Designing a minibinder against a Mucilaginibacter pathogenicity locus protein

The target is the pathogenicity locus protein from Mucilaginibacter, possibly just one domain of it.

Target sequence: MKKQINIQLSAGEKATLREQKIKINALNNYAADEVAGILKASPQRTLEIAALIEFQSIPSLGINFATELIAQGYYSLKQLEGKDAVELYNAFEKHCGVWADPCVEDCYRLLTHYITHRDDSKRWWHFTAERKAYRAQFGFPADRPTTPWYNQPQYKKMKQYQEAIA

Starting binder: NKSAFLLILEQAAESYAFELFERILKKLAKKGYDEEEMKKQFKKRVKKFFDFIIDVLELDEEDKKVIRKDFGVFQNEFYKDFLKKLR

Co-folded model of the target and the binder:
Amino acid sequence: MKKQINIQLSAGEKATLREQKIKINALNNYAADEVAGILKASPQRTLEIAALIEFQSIPSLGINFATELIAQGYYSLKQLEGKDAVELYNAFEKHCGVWADPCVEDCYRLLTHYITHRDDSKRWWHFTAERKAYRAQFGFPADRPTTPWYNQPQYKKMKQYQEAIA
Amino acid sequence: NKSAFLLILEQAAESYAFELFERILKKLAKKGYDEEEMKKQFKKRVKKFFDFIIDVLELDEEDKKVIRKDFGVFQNEFYKDFLKKLR
């Protein structure tokens, strides 16, 4: 089933669509370059739109993962060809300065698997067992951040809830 | 910064729900529901759980909307995987 793509339309972009009488959900009918043309996007915004569409084409990987890839400087799957999922996840933790939730690594494992095999039958949770086995055997890099994600104030309530219902 | 925060939070919520969902679906499978009723009962229980998680988060309304939409997709995909195992 075709996935509805979130490209984070600005207020100005929404106004542009209204002027052209194009509904937001109709954007799924266009290629990324056509969407950028319709929105009268700047060159940088055009790159962002294309990246958001391409990254979210991978099943179970959504806008927050796609936005984070862009924040790390990735704008295409081609730029990620040959990259190692473990190295990508370790770099993500160093970028954040925190010990992140381990299922974020499962998203990177899905990403690299899809790039290599173009296998759209997989979801991030299909990589959990592989990740647990790998980390049990090889651990983490010596320079891994030591502050758990849930010890930061913005995350604290989420962890308290998880502990309360465990 | 914000994108990393939302990613970690969303994945933590989904991974925690994943563990709970498998238990819910196993209990429902024992009740002999047809496929449509089992999906209805699963969605009902999952919605209660997710609404509670989202209510305790200090997120603006646009971020909550995104996470709720992603969670709906995750829930549907998980349910489809479970049905494959029953067949």

All structures and binding effects here are computed rather than measured, so they may be mistaken.

Round 1 changes the starting binder, our first template, from L to H at position 7, I to L at 8 and L to W at 57. In the first helix, L7 touches the target's N64, F65, E68, F92 and V104, and I8 its F92, A100, W149 and Y155. L57, in the second helix, meets target M158. The variant is a much poorer predicted binder, with no reliable placement on the target. Polar histidine may suit that largely greasy site badly, but the blame can't be assigned.

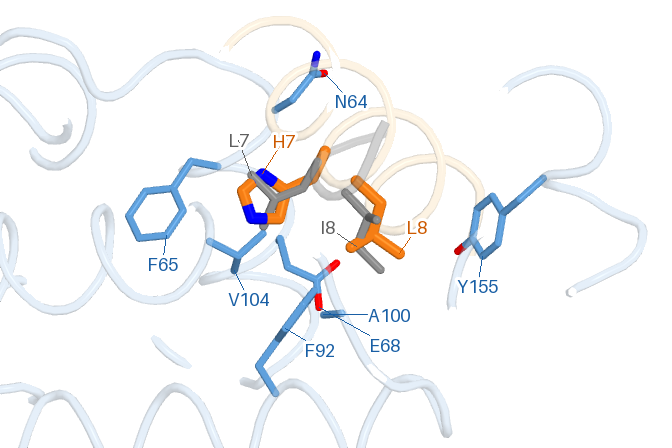
I8L and L7H near target N64, F65, E68, F92, A100, V104 and Y155, with old side chains gray, new ones orange and target residues blue. Here and below, any dashes link polar atoms that lie close in one sampled model; only those that persist from model to model count as bonds in the text.

Round 2 tries E to P at position 77, in the third helix, where the glutamate forms a salt bridge with target R123 and rests against W125. This is a far poorer predicted binder. P77 makes no lasting contact, binder F74 loses target W124 and W125, and binder D81 loses its hydrogen bond to W125. Besides removing the charge, proline probably distorts the helix.

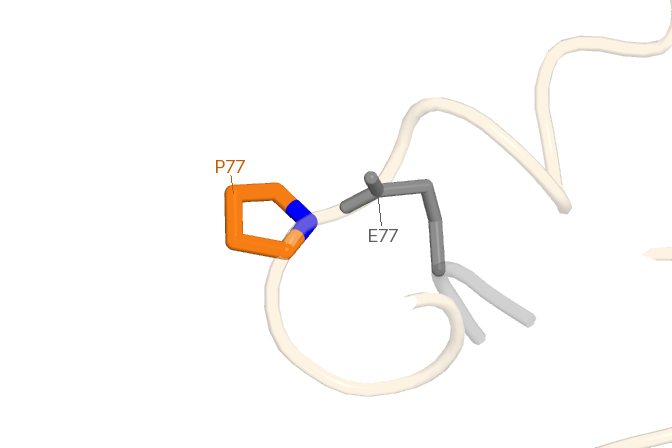
E77P, with the old binder laid onto the new pose and no target residue near enough to draw.

Round 3 combines I to W at position 8, L to P at 9 and Q to K at 11. I8 sits by target F92 and W149, L9 against M158, and Q11 against C103, V104 and C107. Out comes a much poorer predicted binder that cannot be placed with confidence. Extra bulk, a helix breaker and a buried charge are all plausible causes.

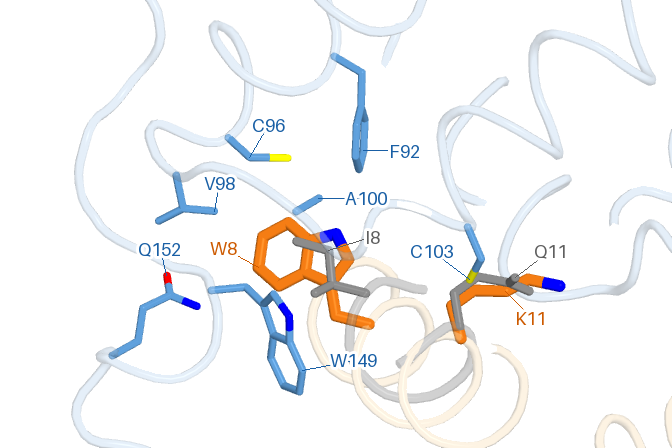
I8W and Q11K among target F92, C96, V98, A100, C103, W149 and Q152.

In round 4 the changes are E to A at position 10, S to P at 15 and E to A at 77. E10 hydrogen-bonds to target N64, S15 touches C103, and E77 pairs with R123. The design is a far poorer predicted binder, with no dependable binding geometry. Either the lost polar contacts or a mid-helix proline could be responsible.

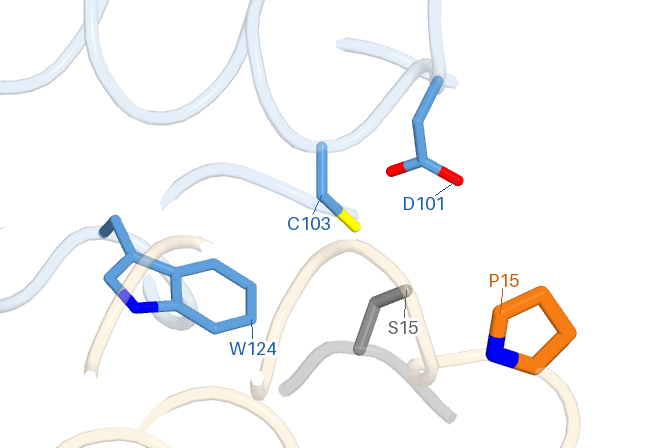
S15P laid onto the earlier design's pose, beside target D101, C103 and W124.

Round 5 takes I to Y at position 8, the residue nestled among target F92, A100, W149 and Y155. That makes a much poorer predicted binder. Tyrosine reaches target C96 and V98 but gives up Y155, while binder A4 loses F92 and binder F5 loses Q154. The ring seems too large, and may nudge the start of the helix out of place.

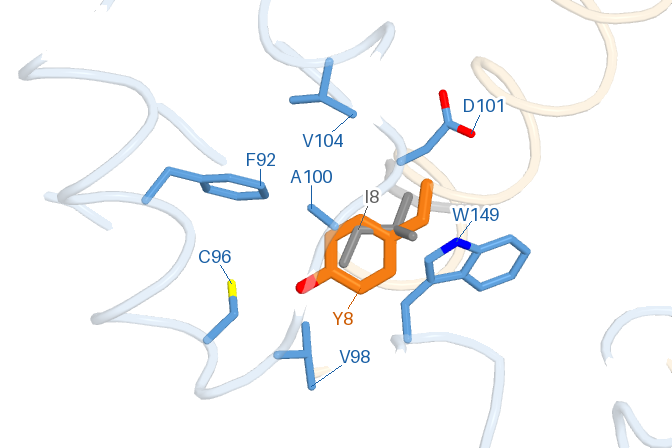
I8Y with target F92, C96, V98, A100, D101, V104 and W149.

Round 6 is Q to D at position 11, where glutamine lies against target C103, V104 and C107. The result is a far poorer predicted binder, and its position on the target is uncertain. A short, charged side chain likely pays heavily for shedding water against this nonpolar patch, with the target's acidic D101 nearby.

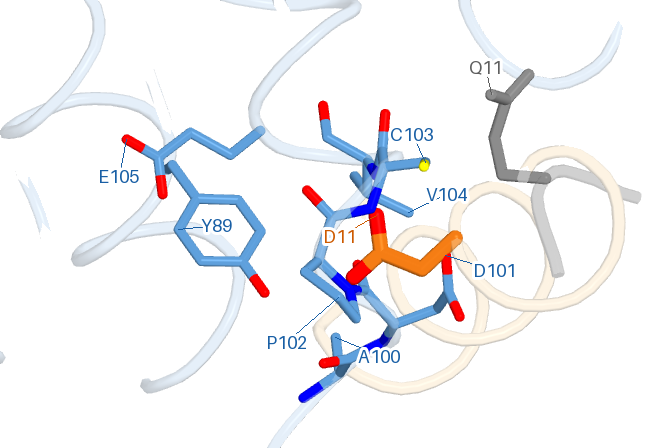
Q11D laid onto the earlier design's pose, near target D101, C103, V104 and E105.

Round 7 swaps E to K at position 14, a first-helix residue that leans on target W124 and hydrogen-bonds to it. As a predicted binder it is about level with the template, which stays. Lysine loses the hydrogen bond but still touches the ring, and binder V66 slips off target I63. Contact from a long side chain may be all that is needed at 14.

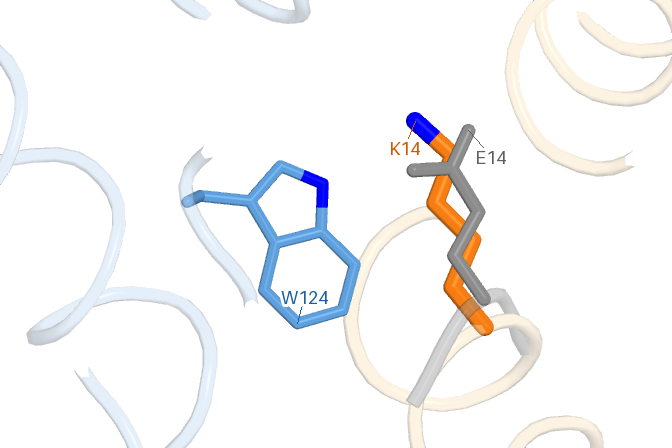
E14K beside target W124.

Round 8 makes E to Q at position 77, the partner of target R123 and neighbor of W125. This one is a poorer predicted binder. Glutamine keeps the W125 contact but not the salt bridge. Since the shapes are so alike, the charge is probably what counts.

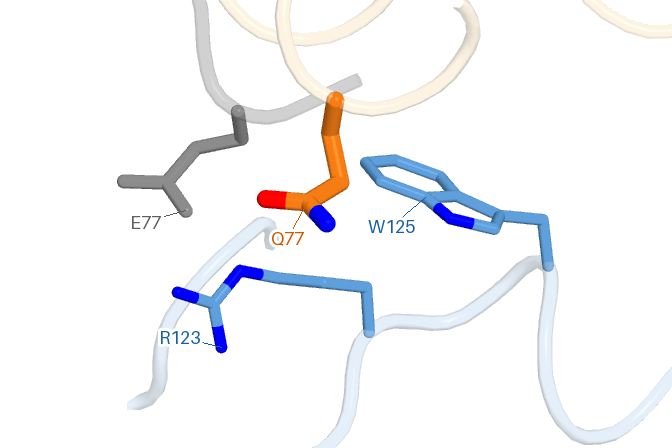
E77Q with target R123 and W125.

Round 9 puts I to E at position 8, in the hollow lined by target F92, A100, W149 and Y155. It is a poorer predicted binder, though by less than the tyrosine variant. Glutamate keeps those contacts except Y155, and others along the helix shift, with binder A12 losing target D101 and Y16 losing Q162. The hollow appears to dislike charge, and excess bulk even more.

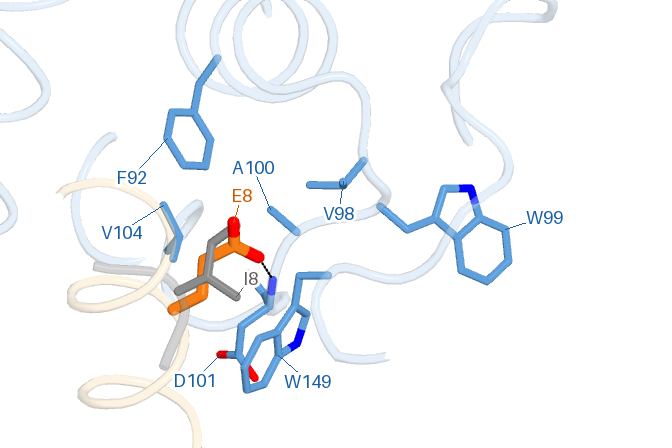
I8E among target F92, V98, W99, A100, D101, V104 and W149.

For round 10 the change is E to K at position 77, again replacing the salt bridge to target R123. The variant is a much poorer predicted binder and has no trustworthy pose. Lysine would be expected to repel the arginine, which fits its faring worse than neutral glutamine.

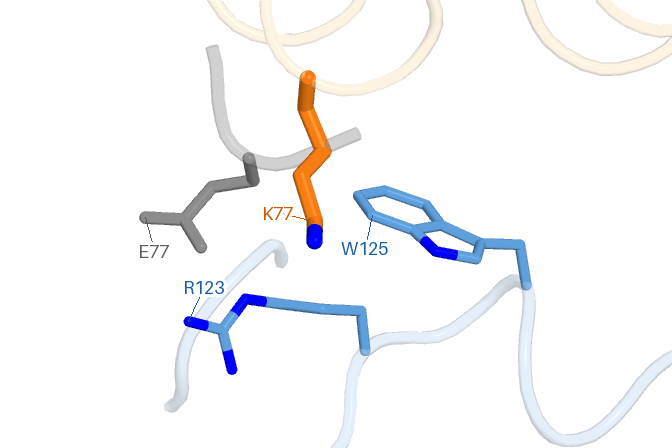
E77K near target R123 and W125.

Round 11 tries D to N at position 81, where aspartate hydrogen-bonds from the third helix to target W125 and H126. Similar as the two residues are, this is a far poorer predicted binder. Asparagine only grazes W125, and a new contact between binder L20 and target I165 does not compensate. The hydrogen bonds seem to need a carboxylate.

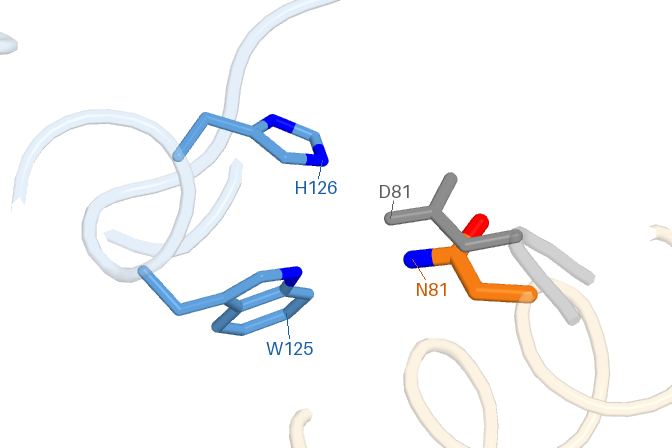
D81N with target W125 and H126.

Round 12 changes F to E at position 5, near the start of the first helix, where the ring lies against target Q154 and Y155. This is a better predicted binder, and it becomes the template. Glutamate still touches Y155 and now hydrogen-bonds to it. Binder L9 gains target W149, while binder F49 loses Y161. This spot is probably exposed enough to favor a polar partner for the tyrosine.

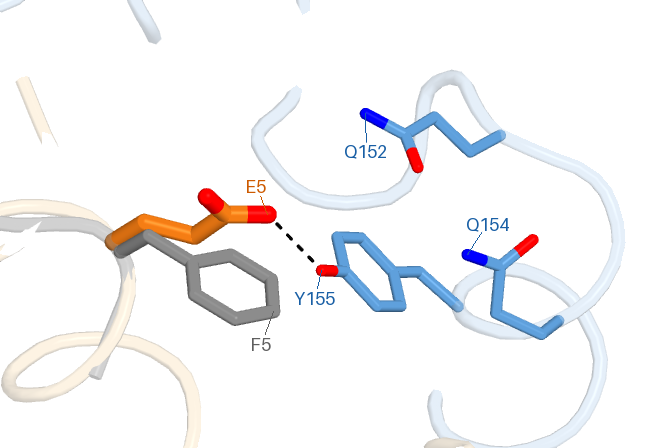
F5E beside target Q152, Q154 and Y155.

Round 13 adds L to F at position 7, I to V at 53 and F to E at 78. L7 occupies the site around target F65, F92 and V104, I53 in the second helix now touches Y161, and F78 in the third just brushes W125. Together they give a much poorer predicted binder, so the template is kept. F7 extends to target C107, V53 trades Y161 for M158, E78 remains marginal, and binder L57 loses M158. The contacts don't clearly explain so large a drop, though the changes at 53 and 78 might loosen the binder's own core.

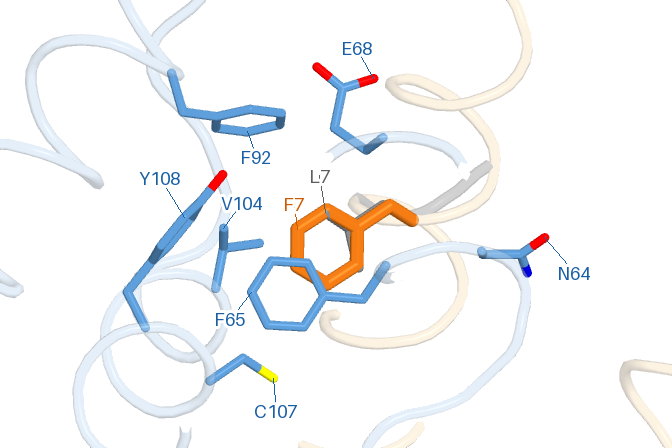
L7F with target N64, F65, E68, F92, V104, C107 and Y108.

Round 14 brings L to F at position 7, Q to M at 11 and Y to L at 16. L7 sits in that same site, Q11 against target C103, V104 and C107, and Y16 against M158, Y161, Q162 and I165. The combination is a better predicted binder, and all of it goes into the template. F7 adds target C107 to leucine's contacts, M11 adds W124 to glutamine's, and L16 gives up only M158. Fuller hydrophobic filling is a likely reason, but no single change can take the credit. F7 alone evidently does not doom a design, which points to positions 53 or 78 in the previous round.

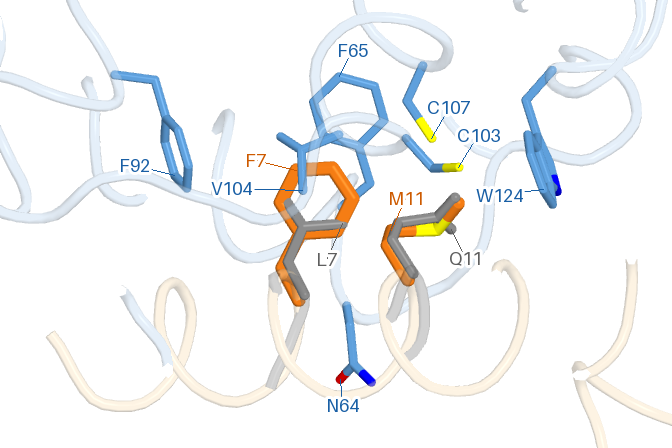
L7F and Q11M with target N64, F65, F92, C103, V104, C107 and W124.

Round 15 is R to K at position 23, in the first helix, where arginine touches target I165 and hydrogen-bonds to its backbone. The design is neither a better nor a poorer predicted binder, and arginine stays. Lysine keeps the hydrogen bond without the other contact, so either basic residue seems adequate.

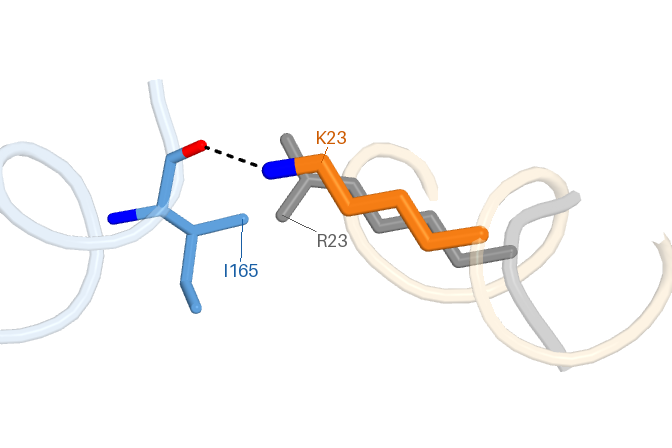
R23K beside target I165.

The best design is the one from round 14, a far better predicted binder than the start, with a confidently modelled interface. It carries F to E at position 5, L to F at 7, Q to M at 11 and Y to L at 16.

Final binder: NKSAELFILEMAAESLAFELFERILKKLAKKGYDEEEMKKQFKKRVKKFFDFIIDVLELDEEDKKVIRKDFGVFQNEFYKDFLKKLR

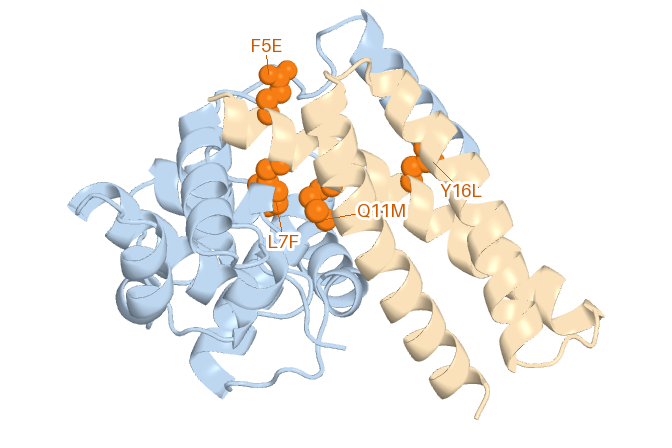
The whole final complex, with the target pale blue, the binder pale orange and side chains that differ from the start as orange spheres.

For this target, the predictions favor a first helix with a hydrophobic face. That means a compact isoleucine at 8 against target F92, A100 and W149 and, as a set, phenylalanine at 7 by F65 and F92, methionine at 11 over C103, V104 and C107, and leucine at 16 by Y161 and I165. Glutamate at 5 is preferred beside target Y155, while 14 and 23 tolerate lysine.

On the third helix, the predictions favor acids: glutamate at 77 for target R123, and aspartate at 81 for W125 and H126. Even the matching amides fall short. Avoid a large ring or an acid at 8, aspartate at 11, a positive charge at 77 and, most likely, proline within either helix.